The target is aspartyl-tRNA(Asn) or glutamyl-tRNA(Gln) amidotransferase subunit B from unclassified Caudoviricetes, possibly a single domain of it.

Target sequence: MEPDGPLTGGLPFHSDETMMFACRSPTKEEISNQLDELIADNQDKAKAVFDKPQLIDWFVGQIMKKHGGKPDPNFVRRLADDKLILEV

Starting minibinder: SLKPWERELLRDFPASLRRFKEESESPKLKALIDSIMNSSKAMDELIEAVRRAHEENPNYPDSDIMTMALIRWKKEERKRQ

The two are predicted to dock like this:
Amino acid sequence: MEPDGPLTGGLPFHSDETMMFACRSPTKEEISNQLDELIADNQDKAKAVFDKPQLIDWFVGQIMKKHGGKPDPNFVRRLADDKLILEV
Amino acid sequence: SLKPWERELLRDFPASLRRFKEESESPKLKALIDSIMNSSKAMDELIEAVRRAHEENPNYPDSDIMTMALIRWKKEERKRQ
């Protein structure tokens, strides 16, 4: 049975409706943490961004794919850019 | 008149860098950019990095050029340690 209150939009998710509305898309903090993990797990690619700027697109693509395209790709890209600058 | 080799980024570089900083959600990156803006030497080095990034990647948008330039500048700054 779907607990469809007027605010949920019908997607079956965690039973806490407040969590559903707050987390329908990933939070900025969730994206940030996931980028940190992705960079940590792919240090070779992160260091190669200097020589291969298309690798920025790879990092963005992984985050977008994980969330089914929901996040704003411009936000994800800018956050990835910032982290890759700091990683050097 | 407009010169095809000049990026809009370079027309008023201090303003462009400030806007890039203001669009960031990273306090560490904002602090890095502030330190660069407070040094005329660092600013000149970053402008040169932007020119090199443009020469190597002329079809990338200005935000990507700035990112590549900052990566190059920071990598070269570490070598001077």

All structures and binding changes here are computer predictions, not measurements.

## Candidate 1

Mutating the binder's phenylalanine 20 to leucine and isoleucine 71 to phenylalanine gives a candidate predicted to bind far worse than its parent, the starting design. Phe20 originally lies against the target's Arg78 and Ile85, and Ile71 against its Phe50, Leu84, Ile85 and Val88. The new complex cannot be modelled reliably. A smaller residue at 20 might leave a gap, or a rigid ring at 71 might fit poorly.

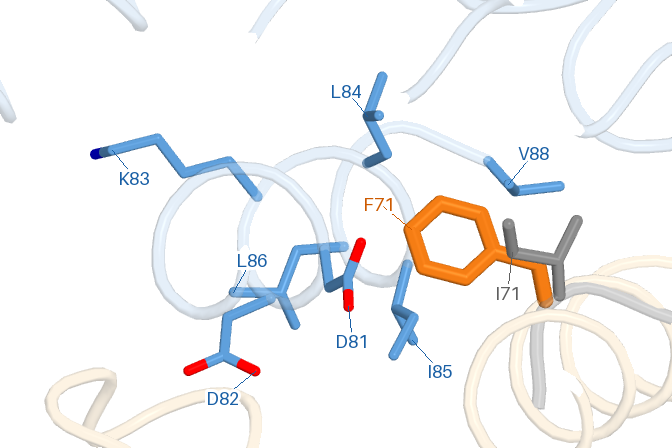
Isoleucine 71 to phenylalanine, overlaid on the parent's pose near target Leu84, Ile85 and Val88, with the old side chain gray, the new one orange and target residues blue. These views use one predicted model apiece and draw its polar contacts as dashes; the text follows the consensus of the predictions, so the two can differ.

## Candidate 2

With isoleucine 71 changed to glutamate alone, the binder is predicted to bind far worse. No dependable binding arrangement emerges. Ile71, in the binder's fifth helix, faces a hydrophobic patch around target Phe50 and Ile85, where a carboxylate would probably lose its water without finding a partner.

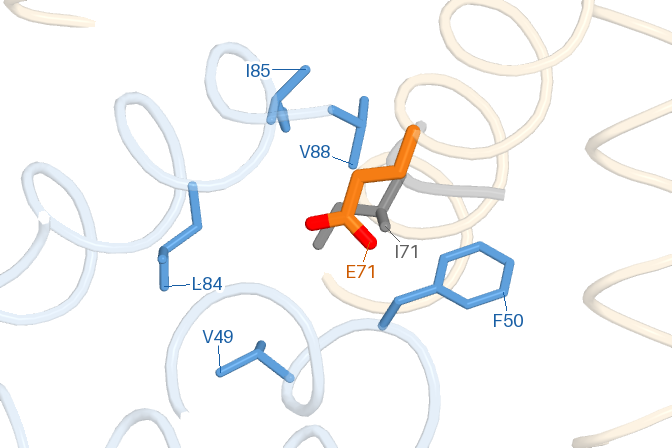
Isoleucine 71 to glutamate, with target Val49, Phe50, Leu84, Ile85 and Val88.

## Candidate 3

Aspartate 64 to serine and isoleucine 71 to methionine together are predicted to make binding far better. Asp64 forms a salt bridge with target Arg77 but sits near the like-charged Asp81. Ser64 hydrogen bonds to Arg77 without that repulsion. The long, flexible Met71 keeps isoleucine's partners and also reaches target Val49.

Nearby, binder Thr67 gains contact with target Ile56, and binder Arg72 bonds to the target's Phe50 backbone and Asp51. Either mutation could be behind the gain, and both pass into the new parent.

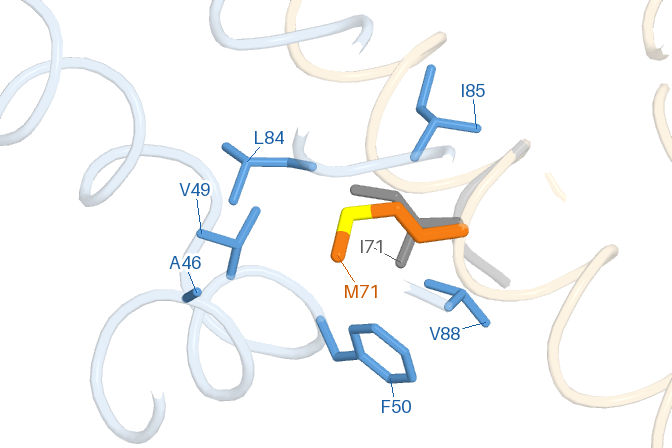
Isoleucine 71 to methionine, with target Val49, Phe50, Leu84, Ile85 and Val88.

## Candidate 4

Threonine 67 to isoleucine is predicted to bind far worse. The parent's Thr67 nestles among target Ile56, Asp81 and Ile85 and hydrogen bonds to Asp81, while the mutant has no trustworthy placement. Isoleucine is larger and lacks the hydroxyl, so it may both crowd the site and deprive Asp81 of a partner.

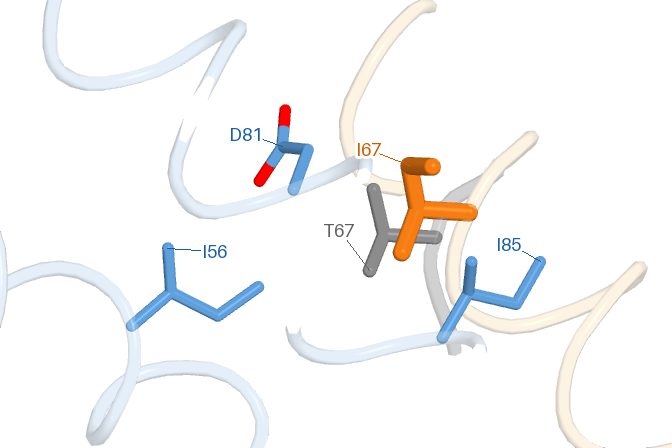
Threonine 67 to isoleucine, with target Ile56, Asp81 and Ile85.

## Candidate 5

This candidate changes methionine 68 to asparagine and methionine 71 back to isoleucine, and is predicted to bind worse. Met68 rests against target Phe50 and Pro53, which the shorter, polar Asn68 only grazes. Ile71 gives up the target's Val49 and Leu84. Both mutations thin the hydrophobic contact, a plausible cause, though their shares cannot be separated.

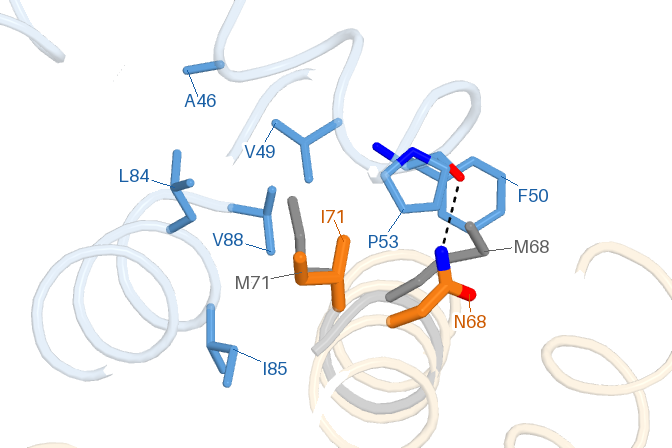
Methionine 68 to asparagine and methionine 71 to isoleucine, with target Val49, Phe50, Pro53, Leu84 and Ile85.

## Candidate 6

Combining leucine 29 to asparagine with arginine 72 to glutamate leaves the binder predicted to bind far worse. Its position on the target becomes uncertain. In the parent, Leu29 in the third helix covers target Asp82, Ile85 and Leu86, a partly hydrophobic surface that asparagine may suit poorly. Arg72 pairs with target Asp51, which glutamate would be expected to repel. Either change could be responsible.

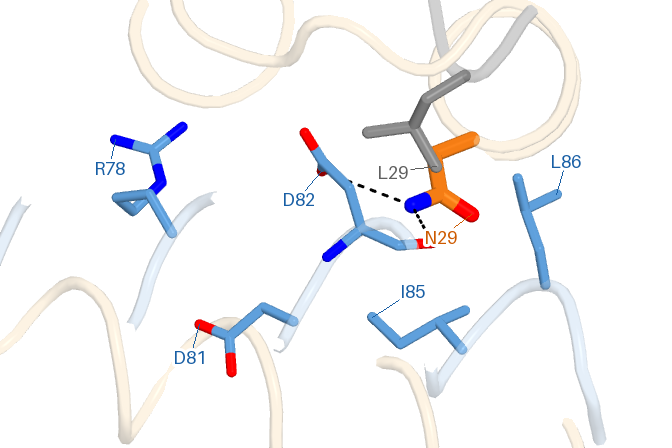
Leucine 29 to asparagine, with target Asp82, Ile85 and Leu86.

## Candidate 7

For arginine 72 to tryptophan, the prediction is worse binding. Tryptophan still leans on target Phe50 but loses arginine's hydrogen bond to that residue's backbone and the salt bridge to Asp51. Binder Ser64 also loses its bond to target Arg77. Nonpolar contact apparently does not replace what the charged group provides.

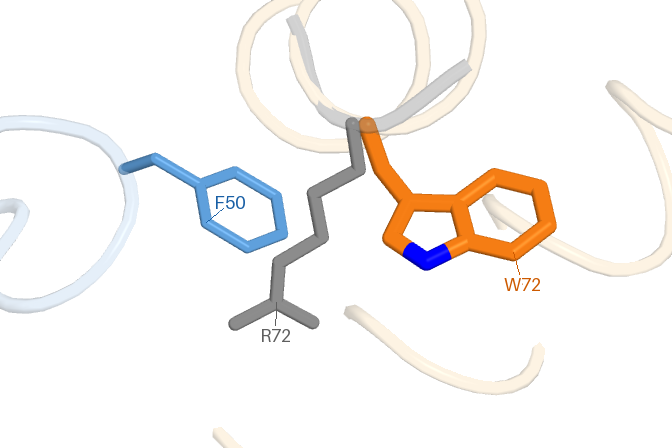
Arginine 72 to tryptophan beside target Phe50, with the parent overlaid on the new pose.

## Candidate 8

With phenylalanine 20 to asparagine and serine 24 to threonine, the candidate is predicted to bind worse. Phe20, in the second helix, touches target Arg78 and Ile85 and makes a backbone hydrogen bond to Arg78, whereas Asn20 has no lasting contact. Thr24 keeps serine's hydrogen bond to target Asp82. The missing ring is the more visible change, but this pair cannot show which mutation matters.

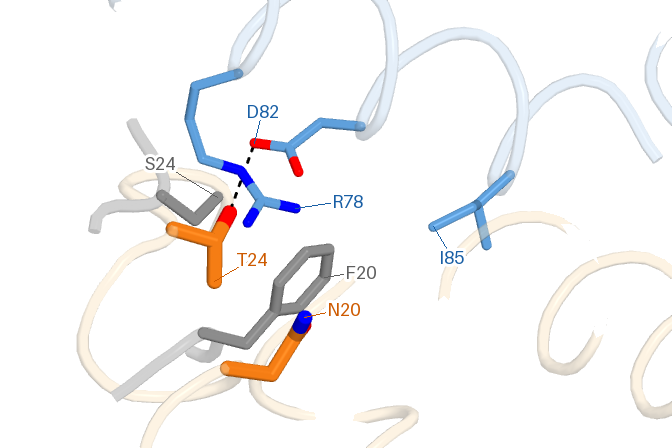
Phenylalanine 20 to asparagine and serine 24 to threonine, with target Arg78, Asp82 and Ile85.

## Candidate 9

On its own, serine 24 to threonine is predicted to bind far worse. The hydrogen bond from this loop to target Asp82 survives, but binder Asn57, Tyr60 and Thr67 lose contacts with target Pro53, Gln54 and Ile56, respectively. The extra methyl group may shift how the binder sits, though the local contacts do not explain the drop. Candidate 8's setback therefore cannot simply be assigned to Asn20.

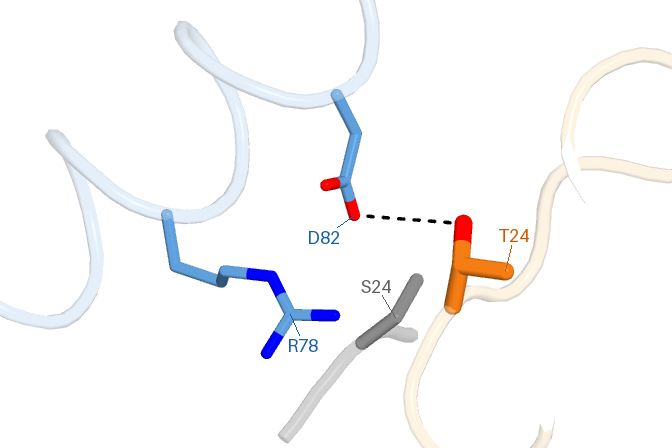
Serine 24 to threonine, with target Arg78 and Asp82.

## Candidate 10

Asparagine 57 to threonine, paired with methionine 71 to leucine, is predicted to make binding far worse. The loop residue Asn57 touches target Pro53, while Thr57 only brushes Gln54. Leu71 retains target Val49 and Ile85 but loses Phe50, Leu84 and Val88. This suggests that shape matters at 71 as well as hydrophobicity, although the loop mutation may contribute.

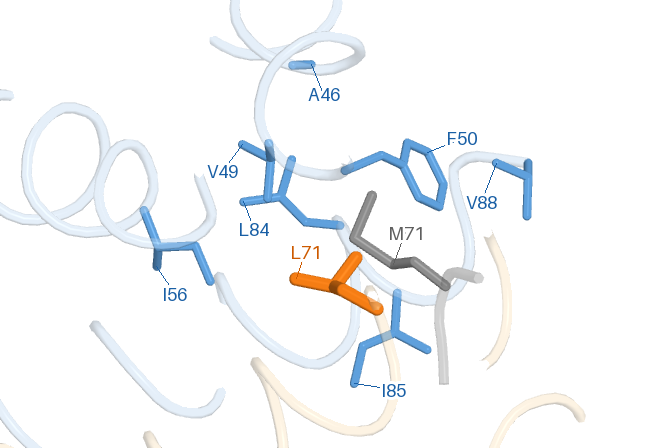
Methionine 71 to leucine, with target Val49, Phe50, Leu84, Ile85 and Val88.

## Candidate 11

Changing tyrosine 60 to serine gives a binder predicted to bind better. Tyr60 reaches from a loop to target Pro53 and Gln54, hydrogen bonding to the latter, while Ser60 hardly meets Pro53. Elsewhere, binder Glu25 and Ser26 gain backbone hydrogen bonds to target Asp82, though Glu25 loses its salt bridge to target Lys28. Binder Lys74 trades backbone bonds for contact with target Ile85.

The local contacts do not account for the gain, but removing the ring may let the binder settle differently. This candidate becomes the parent.

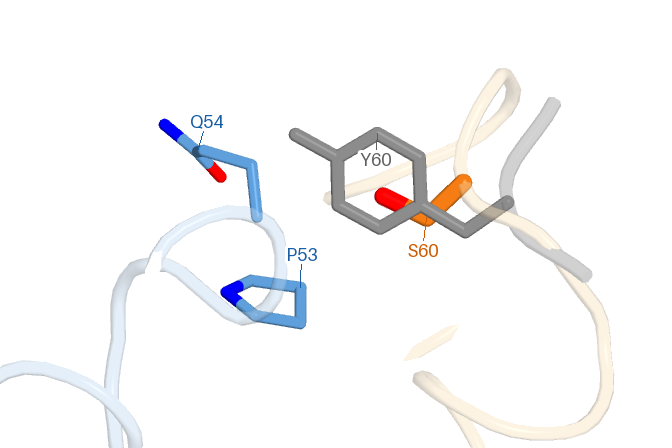
Tyrosine 60 to serine, with target Pro53 and Gln54.

## Candidate 12

When arginine 72 becomes tyrosine, the binder is predicted to bind far worse. Tyr72 makes only glancing contact with target Phe50, and arginine's bonds to the Phe50 backbone and Asp51 are gone. Binder Phe20 also parts from target Ile85. As with tryptophan, a neutral ring seems a poor substitute for a positive hydrogen bond donor.

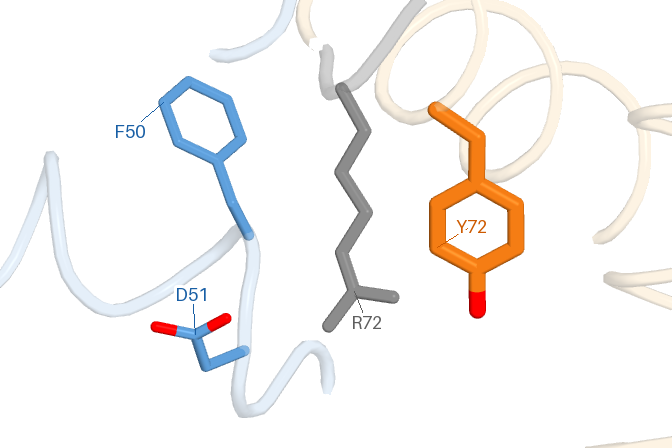
Arginine 72 to tyrosine, with target Phe50 and Asp51.

## Candidate 13

Glutamate 23 to aspartate is predicted to bind about as well as the parent. Glu23 forms a salt bridge with target Arg78 in the starting design but by now scarcely reaches it. Asp23 lies against Arg78 and adds a backbone hydrogen bond. These contacts bring no evident benefit, and Glu23 stays.

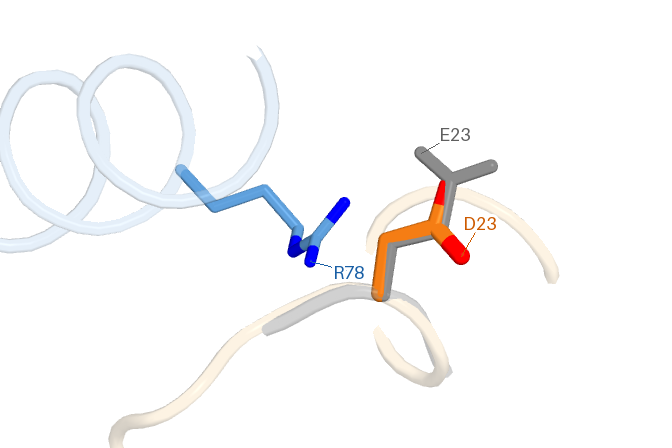
Glutamate 23 to aspartate, with target Arg78.

## Candidate 14

With lysine 41 to arginine and methionine 68 to valine, the candidate is predicted to bind better. Neither residue at 41, in the fourth helix, has any sustained contact with the target. Met68 touches target Phe50, Asp51 and Pro53, while the compact Val68 exchanges Asp51 for the nonpolar Val49. Binder Glu25 regains its salt bridge to target Lys28 as its loop loses the backbone bonds to Asp82.

Valine's hydrophobic fit is the likelier explanation, but it is not tested alone. Both mutations carry forward.

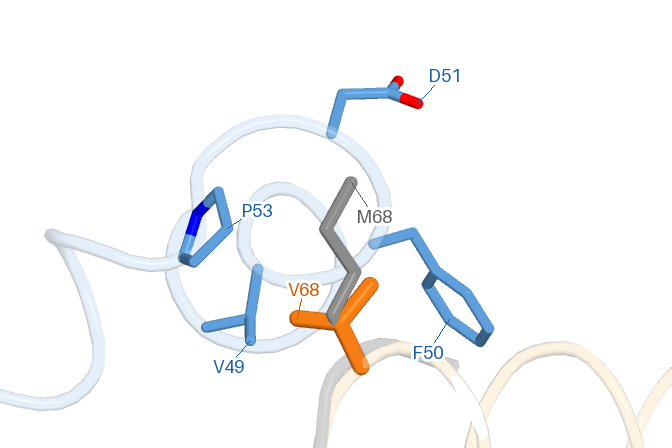
Methionine 68 to valine, with target Val49, Phe50, Asp51 and Pro53.

## Candidate 15

Leucine 29 to lysine plus asparagine 57 to arginine is predicted to bind far worse. Lys29 gains a salt bridge to target Asp82 but loses leucine's contact with Leu86. Arg57 keeps target Pro53 and adds a hydrogen bond to Gln54. Meanwhile, binder Phe20 comes away from target Arg78 and Ile85. The new polar bonds may not repay the lost packing, and neither mutation can be singled out.

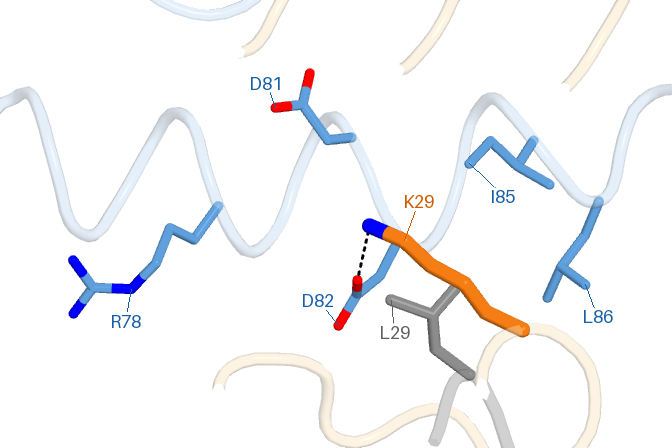
Leucine 29 to lysine, with target Arg78, Asp82, Ile85 and Leu86.

## Candidate 16

Changing the binder's glutamate 25 to valine and lysine 28 to aspartate leaves predicted binding about the same. Val25 gives up the salt bridge to the target's own Lys28, instead touching target Phe75 and Leu79 and making a backbone hydrogen bond to Asp82. Binder Asp28 rests against target Leu86, as the lysine does. Gains and losses may cancel, and the parent is retained.

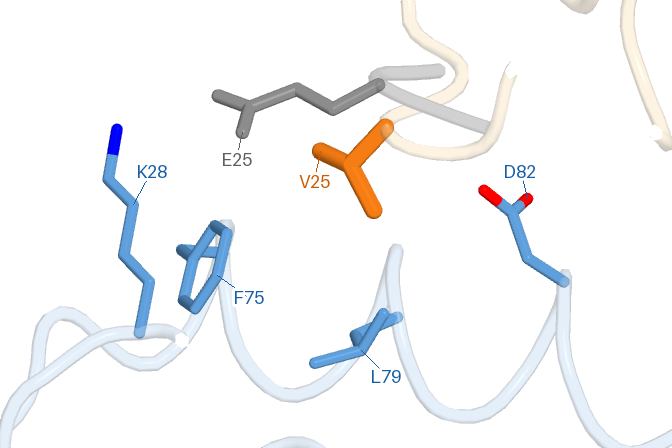
Glutamate 25 to valine, with target Lys28, Phe75, Leu79 and Asp82.

## Candidate 17

Glutamate 25 to arginine with serine 26 to threonine is predicted to bind much like the parent. Arg25 replaces the salt bridge to target Lys28 with a like-charge encounter, but gains contact with target Phe75. Thr26 keeps serine's contact with target Asp82 and adds a hydrogen bond. The salt bridge again looks replaceable, and neither mutation is kept.

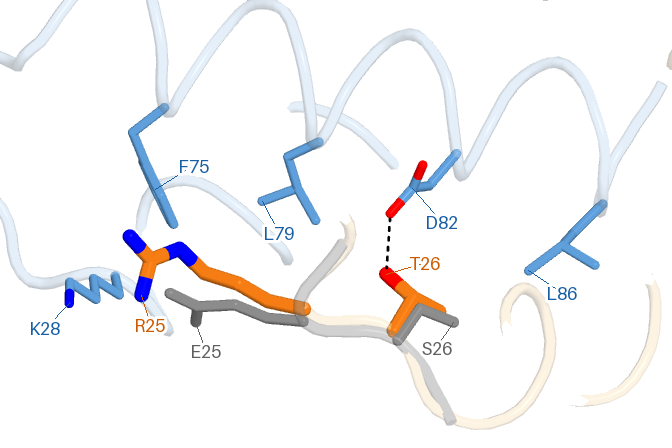
Glutamate 25 to arginine and serine 26 to threonine, with target Lys28, Phe75 and Asp82.

## The final design

The best design overall is candidate 14: SLKPWERELLRDFPASLRRFKEESESPKLKALIDSIMNSSRAMDELIEAVRRAHEENPNSPDSSIMTVALMRWKKEERKRQ

It carries lysine 41 to arginine, tyrosine 60 to serine, aspartate 64 to serine, methionine 68 to valine and isoleucine 71 to methionine. It is predicted to bind far better than the starting design, with a confidently modelled interface.

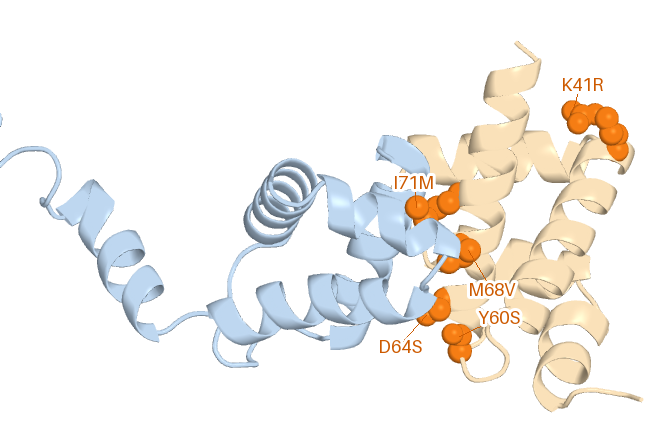
The final complex, with the target pale blue, the binder pale orange and side chains that differ from the start as orange spheres.

## What the target wants

The predictions favor hydrophobic side chains from the binder's fifth helix over target Val49, Phe50, Pro53, Leu84, Ile85 and Val88. Methionine at 71 covers this surface most broadly, with valine at 68 alongside and Leu70 against target Ile85. Binder Phe20 and Leu29 extend the cover around Ile85. Support for the choices at 20, 29, 64 and 68, and for methionine at 71, comes from paired mutations.

Around this core, the favored binder residues are arginine at 72 for target Asp51 and the Phe50 backbone, threonine at 67 for Asp81, neutral serine at 64 for Arg77, and serine at 24 for Asp82. Serine is preferred to tyrosine at 60, while positions 23, 25, 26 and 28 appear tolerant of the changes tried.

The predictions argue against a negative charge at 71, aromatic rings at 72, and extra bulk at 24 or 67. They also give no support for trading hydrophobic contact at 29 for a salt bridge.